Student: The target is a bacterial histidinol-phosphatase: MTDADILLIERLADAAGAAIRPFFRARFEIETKPDASPVTQADRAAEAAIRAILEAERPQDGIIGEEYGVAREEAARIWVIDPIDGTRAFLAGRPLFGTLIALLEEDRPLLGLIDQPIARERWIGAAGRPTTFNGAPAATRACAALARAHLGTTGPYLFPEADQPGFDRLRGQVRDTIWGGDCHNYGLVASGHIDLVVEANLKLYDFAALVPVVEGAGGRMTDWAGQSLGRESDGRVIAAGDPALIEEAITALTS

The starting binder is: SIIDEAKEVLELLARFLRIRARNKSGDDKDDDDDDDDDNDEKFRKKMLETVEWYEEILERAEKR

Computed backbone of the complex, before any changes:
């Protein structure tokens, strides 16, 4: 992973944003057709736009994306893309959905981007480098105890039934819970405005980009067993601005 | 602008179609032709639908 990859991921996000913005809060006559959905069209176009650039400039790199599948699954370097994380937010016209792009090497996310193309908010994290927010350094805030932590999570309906009791225990120990926000919550962890995010049932493309963003800002992301996140992870995640929260969070989630 | 962005995206979609056609020709290793044909038709349908939506975007912007 090099400076060229960082310049490229910004261009990928620019292309995705250009594809997405025309659909946001827009009305179309085509919507009267039975299968019409603006978020589906924005997703397709953004993924295709990203892939057009990657195929032209990195034809040996792999790609994982929902709409057009997997390319070069065995490649040493794999781009993982989720053009619109937070489709409910998008459909509601809330500018809290995000474009997520990650570069994996050896199944580990080393470069990640969270881009909000409406509010024009962009976090970039790269292993060994400080995370940036809109080009300026971003850092998490100190918070060493759950009792003082502000917890973010998208919604209770996203937790599988088996995970609900652990989440409820954790929620009972934090200072407060802020509902909603999708991937944007992790950018706010990296910028020091939220202390803790916990989610379950995430796919690789929902979490891979978040790891370098949070960790390059001084935080930590793990699964619910304290292990680093990668291609084999089970979709249970903890993101902490202060790594000291991880052990308390795991205890609450798994007791 | 919205017009400039939509035109840029249409160019990228066209590029992706050309690249996909080239890669499909080089990556086809299979004997399940029916599945490949269905996937190609589904892909083309998806892309044509997406183009139609961008054409509506451009048409609306030109009428302002």
């Amino acid at each position: 992973m090099t400076d060229a990859d960082i310049l490229l991921i910004e261009r990928l996000a620019d292309a995705a944003g250009a594809a997405i913005r025309p659909f946001f809060r827009a009305r179309f006559e085509i919507e009267t057709k039975p299968d019409a959905s603006p978020v589906t069209q924005a997703d397709r176009a953004a993924e295709a736009a990203i892939r057009a650039i990657l195929e032209a400039e990195r034809p040996q790199d792999g790609i994982i994306g929902e709409e057009y599948g997997v390319a070069r699954e065995e490649a040493a370097r794999i781009w993982v893309i989720d053009p619109i994380d937070g489709t409910r937010a998008f459909l509601a016209g809330r500018p809290l959905f995000g474009t997520l792009i990650a570069l994996l090497e050896e199944d580990r996310p080393l470069l990640g981007l969270i881009d909000q193309p409406i509010a024009r908010e962009r976090w970039i994290g790269a292993a060994g480098r400080p995370t940036t927010f809109n080009g300026a350094p971003a850092a998490t805030r100190a918070c060493a105890a759950l009792a003082r932590a502000h917890l973010g999570t998208t919604g209770p309906y996203l937790f599988p039934e088996a995970d609900q009791p652990g989440f409820d225990r954790l929620r009972g120990q934090v200072r407060d819970t802020i509902w909603g926000g999708d991937c944007h919550n992790y950018g706010l962890v990296a910028s020091g405005h939220i202390d803790l995010v916990v989610e379950a049932n995430l796919k690789l493309y929902d979490f891979a980009a978040l790891v370098p963003v949070v960790e390059g800002a001084g935080g930590r992301m793990t699964d619910w067993a304290g292990q680093s996140l990668g291609r084999e992870s089970d979709g249970r995640v903890i993101a902490a601005g202060d790594p000291a929260l991880i052990e308390e969070a795991i205890t609450a989630l798994t007791s | 602008s919205i017009i400039d962005e939509a035109k840029e995206v249409l160019e990228l979609l066209a590029r992706f179609l050309r690249i996909r056609a080239r890669n499909k020709s080089g990556d086809d290793k299979d004997d399940d032709d029916d599945d490949d044909d269905d996937n190609d038709e589904k892909f083309r349908k998806k892309m044509l639908e997406t183009v139609e939506w961008y054409e509506e975007i451009l048409e609306r912007a030109e009428k302002r």

Where do they meet?

Tutor: Binder helix 1 lies against an alanine-rich surface, including target Ala18, Ala19, Ala49 and Ala52. Helix 2 reaches target Phe23, Lys33, Gln41, Arg44 and Tyr68. All structures and outcomes here are computed predictions, not laboratory measurements.

Student: How would Glu52→Pro in the binder change the interaction?

Tutor: It is predicted to weaken it greatly. Glu52 forms a salt bridge with target Lys33, whereas the variant has no reliable placement. Proline removes the charge and probably disrupts helix 2. We keep the starting design.

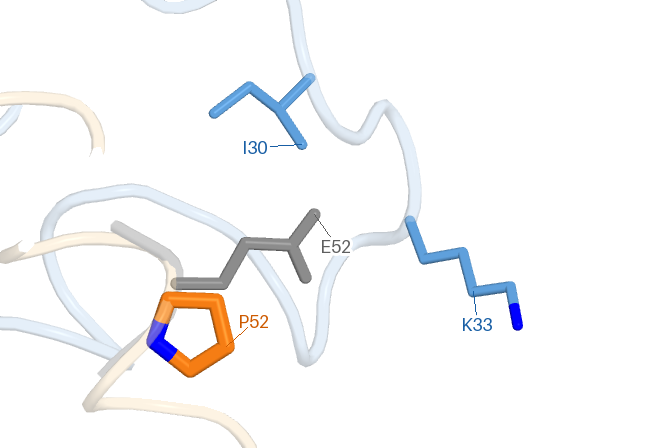
Glu52→Pro near target Ile30 and Lys33, with the old side chain gray, the new one orange and target residues blue. Throughout, dashed lines are the polar contacts of just the one model drawn; the text counts only contacts that most of the models share.

Student: Does Glu5→Leu/Glu56→Pro leave affinity intact?

Tutor: No, predicted affinity drops sharply. Glu5 pairs with target Arg21, and Glu56 hydrogen-bonds to the backbone of target Glu29 and Ile30. The variant's position is uncertain; the lost charges or another helical proline could be responsible.

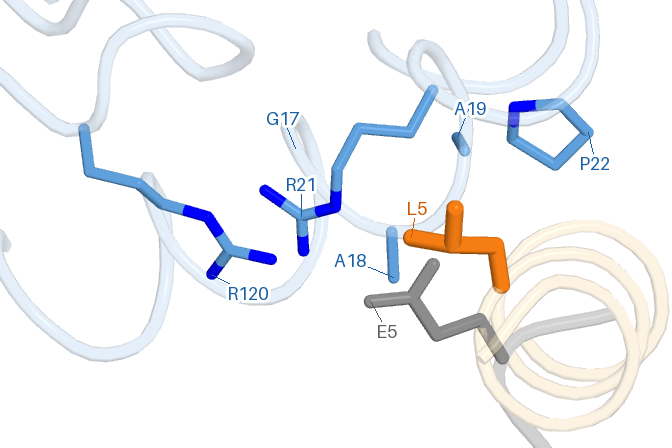
Glu5→Leu, overlaid on the earlier pose, near target Ala18, Arg21 and Pro22.

Student: True or false: Glu5→Asp and the starting design bind about equally?

Tutor: False; the variant is predicted to bind better and becomes the current lead. Aspartate keeps the Arg21 salt bridge and Ala18 contact while also touching target Pro22. The shorter acid may fit more snugly.

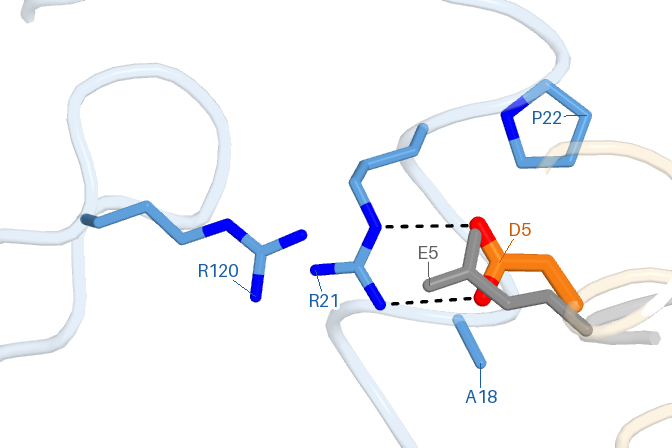
Glu5→Asp beside target Ala18, Arg21 and Pro22.

Student: How would binding shift with Leu12→Pro/Glu52→Ala?

Tutor: The model expects it to weaken greatly. In the current lead, Leu12 rests against target Ala49 and Glu52 makes a backbone hydrogen bond with target Lys33. No dependable arrangement emerges afterward. Proline may distort helix 1, though neither replacement is isolated.

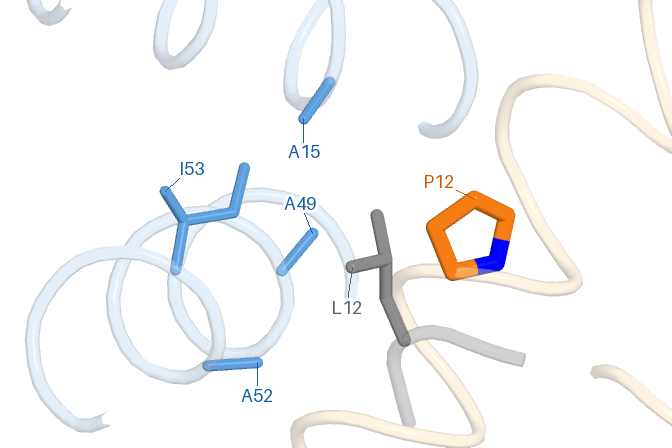
Leu12→Pro, overlaid on the earlier pose, near target Ala49, Ala52 and Ile53.

Student: Is Met47→Phe/Trp53→Val a weaker or stronger partner?

Tutor: Neither, by prediction, so the current lead stays. Phe47 only grazes target Ala48 and Tyr68, which methionine lies against. Val53 keeps target Phe23, Ile30 and Gln41, trading Lys33 and Pro38 for Pro34. New hydrogen bonds from binder Glu49 and Glu56 to the target backbone may compensate.

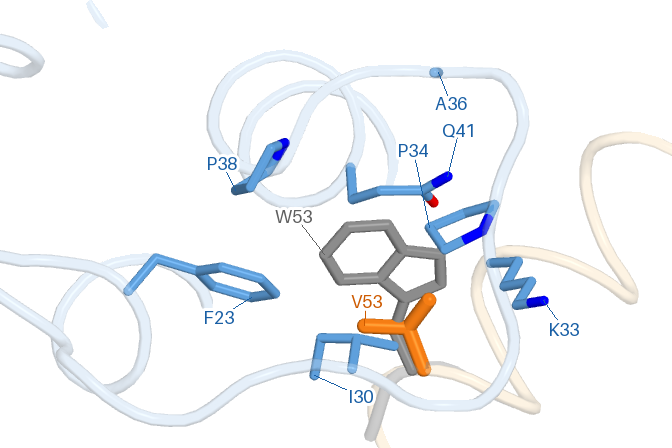
Trp53→Val among target Phe23, Ile30, Pro34 and Gln41.

Student: What would Leu12→Val do to the interaction?

Tutor: It would weaken it greatly, the model suggests. Valine still touches target Ala49, but binder Arg15, Phe16 and Ile19 lose contact with target Ala52, Tyr68 and Glu55, respectively. A shorter side chain may seat helix 1 poorly.

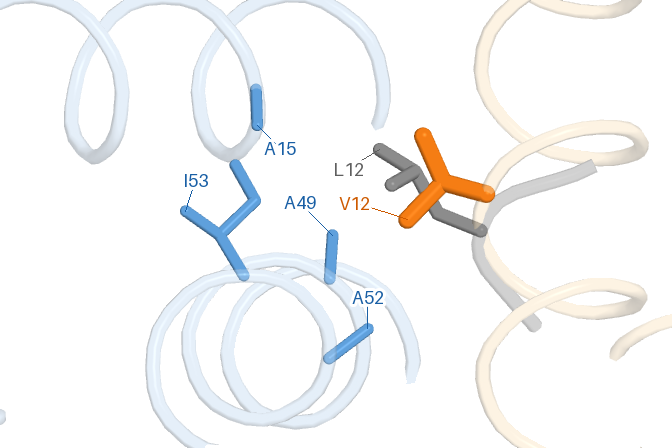
Leu12→Val facing target Ala49 and Ala52.

Student: Does affinity survive Leu12→Ile?

Tutor: Yes, predicted affinity is intact, though the current lead stays. Isoleucine keeps target Ala49 and adds Ala15 and Ile53 as the binder shifts. It branches near the backbone just as valine does, so size looks more important here than branching.

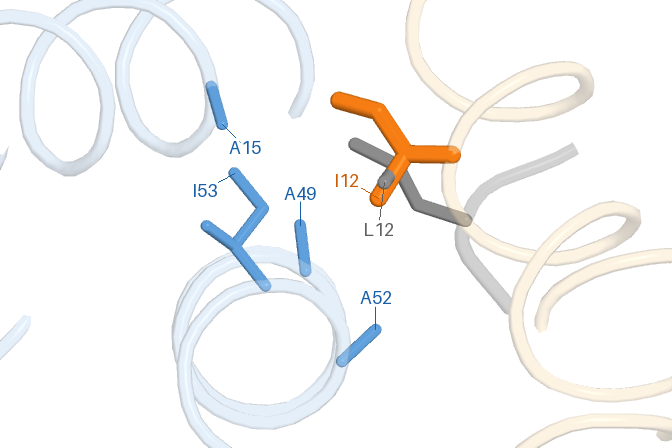
Leu12→Ile near target Ala15, Ala49 and Ile53.

Student: Suppose I claim Asp5→Ser/Glu52→Asp binds about as well as the current lead.

Tutor: False; predicted binding is far worse. Ser5 retains target Ala18 but loses Pro22 and the Arg21 salt bridge. Asp52 scarcely reaches target Lys33, losing the hydrogen bond. Either loss could matter.

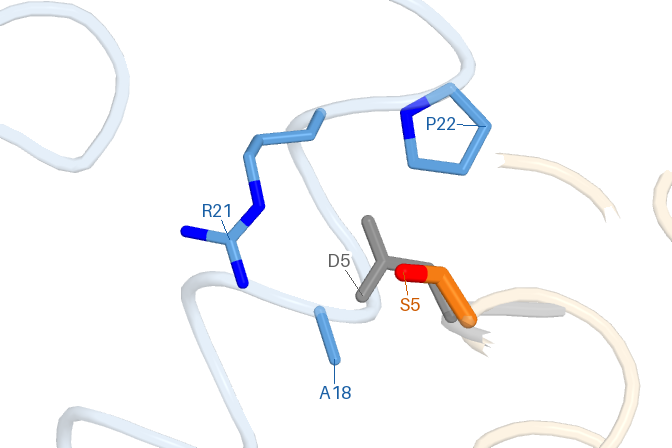
Asp5→Ser beside target Ala18, Arg21 and Pro22.

Student: Would binding shift if the binder took on Arg60→Gln?

Tutor: Probably not, according to the prediction. Both side chains only brush target Glu29, so there seems little to lose. We keep Arg60.

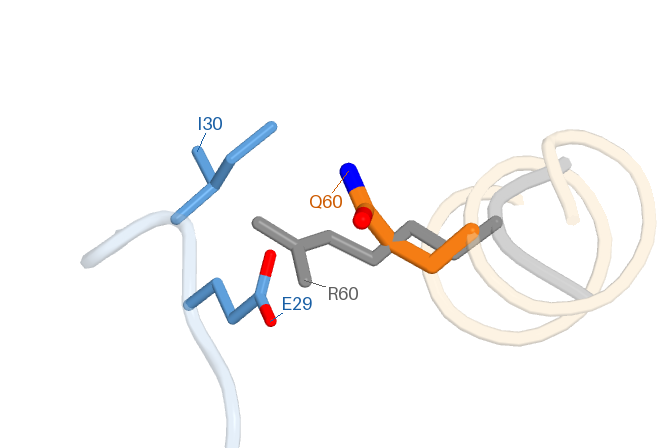
Arg60→Gln near target Glu29 and Ile30.

Student: Is Ala6→Leu/Ile57→Arg weaker or stronger?

Tutor: Stronger, the model indicates, and it becomes the current lead. Leu6 reaches target Pro22, where alanine has no steady contact. Ile57 lies against target Pro22, Phe23 and Phe28; arginine keeps Phe23 and hydrogen-bonds to Pro22's backbone. Its long stem and polar tip may suit this loop, but either replacement could drive the gain.

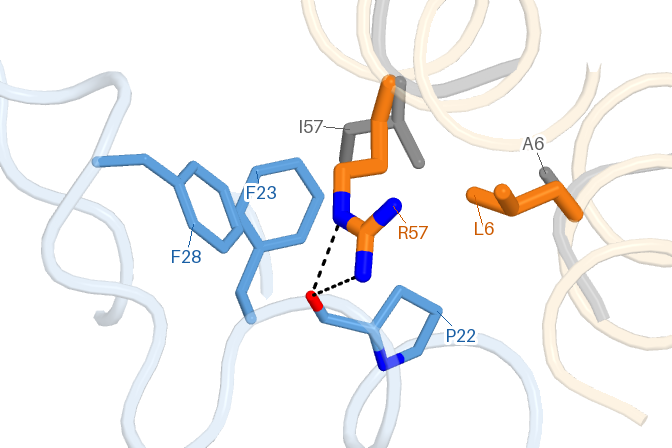
Ala6→Leu/Ile57→Arg around target Pro22, Phe23 and Phe28.

Student: How would Ile2→Leu/Met47→Gln change the interaction?

Tutor: It is expected to change little, and the current lead stays. Leu2 keeps target Pro22 but loses Arg21. Gln47 gives up target Ala48 and gains a hydrogen bond to Tyr68, perhaps an even trade.

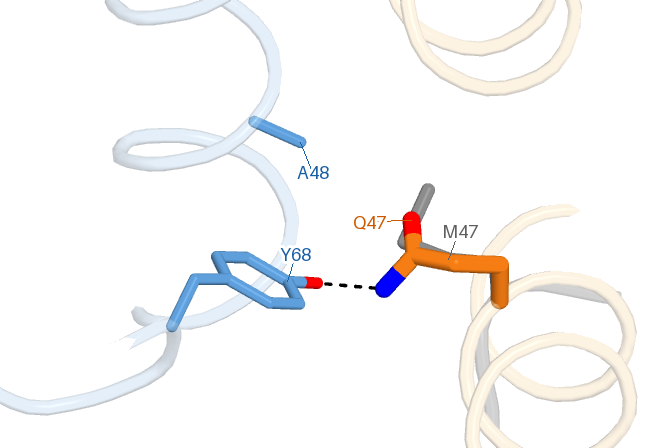
Met47→Gln beside target Ala48 and Tyr68.

Student: Does Met47→Arg leave affinity intact?

Tutor: No, computed affinity drops. Arginine keeps target Tyr68 but loses Ala48, without glutamine's hydrogen bond. A positive charge may be unwelcome beside binder Lys46, though the contacts don't settle the cause.

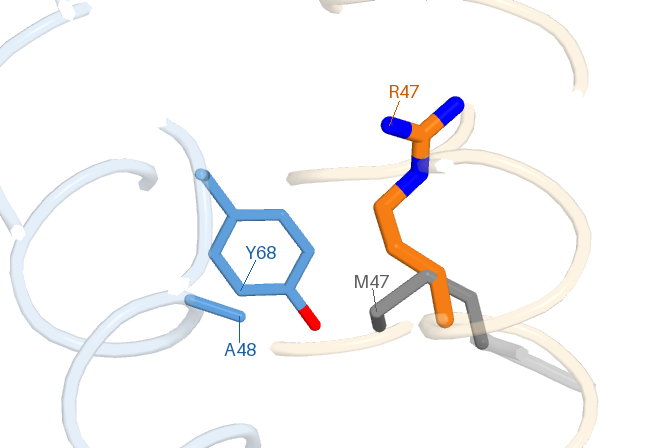
Met47→Arg beside target Ala48 and Tyr68.

Student: Glu49→Gln and the current lead bind about equally: true or false?

Tutor: True, as modelled. The salt bridge with target Arg44 gives way to hydrogen bonds with Arg44 and Gln41, so a neutral polar group apparently suffices. We keep Glu49.

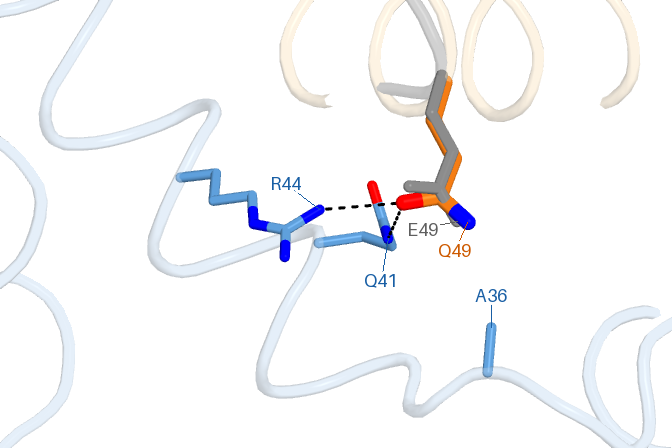
Glu49→Gln near target Gln41 and Arg44.

Student: How would binding respond to Arg15→Leu/Met47→Thr?

Tutor: It is predicted to strengthen, making this the current lead. Leu15 touches target Ala52 as arginine does, perhaps suiting that nonpolar spot better. Thr47 loses target Ala48 but hydrogen-bonds to Tyr68, and binder Lys46 gains contacts with Tyr68 and Glu67's backbone. Similar contacts accompany Gln47 or Arg47 without improvement, so the credit remains unclear.

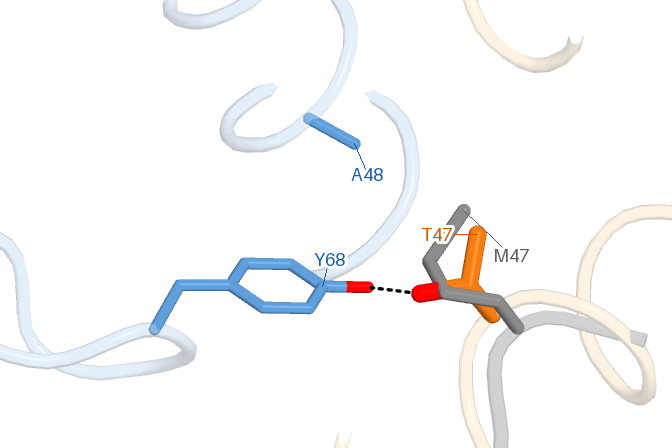
Met47→Thr beside target Ala48 and Tyr68.

Student: Is Ile2→Thr/Val9→Ala a weaker or stronger partner?

Tutor: Apparently neither, in the model. Thr2 loses target Arg21 and hardly reaches Pro22; Ala9 keeps target Ala19 but loses Ala18. Binder Asp5 and Glu8 pick up Pro22 and Ala18, possibly compensating. The current lead stays.

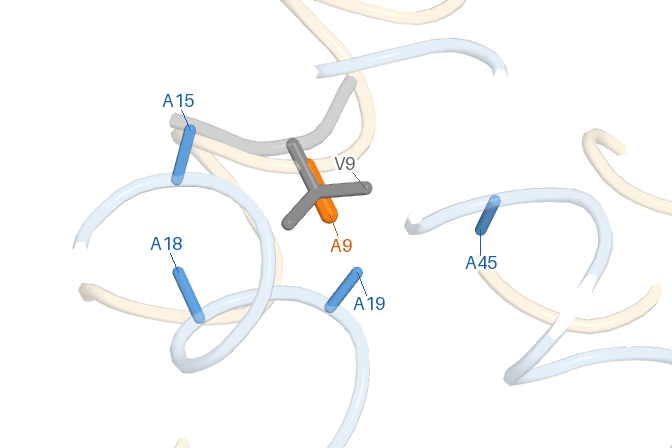
Val9→Ala near target Ala18 and Ala19.

Student: Which design is best overall?

Tutor: The one carrying Glu5→Asp/Ala6→Leu/Arg15→Leu/Met47→Thr/Ile57→Arg, with a confidently modelled interface and far better predicted binding than the start: SIIDDLKEVLELLALFLRIRARNKSGDDKDDDDDDDDDNDEKFRKKTLETVEWYEERLERAEKR

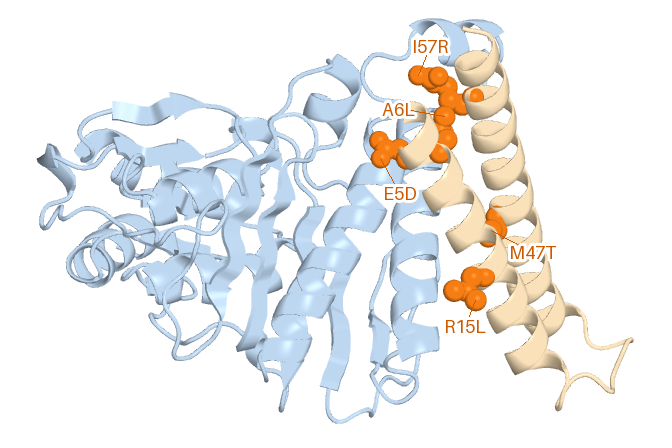
The final complex, with the target pale blue, the binder pale orange and side chains that differ from the start as orange spheres.

Student: What does this target want from a binder?

Tutor: On helix 1, the predictions favor a short acid at 5 for target Arg21, and leucine or isoleucine at 12 against Ala49. Leucines at 6 and 15, covering target Pro22 and Ala52, each arrive in an improved pair.

On helix 2, they favor a polar group at 49 for target Arg44, retaining Glu52, and, again within pairs, Thr47 for target Tyr68 and Arg57 for the Pro22 loop. Binder Phe16, Thr50 and Tyr54 also carry the interface, though they are never varied. Positions 2, 9, 53 and 60 tolerate the replacements tried.

The predictions argue against helical prolines, valine at 12, arginine at 47, and losing the acid at 5 while shortening the one at 52.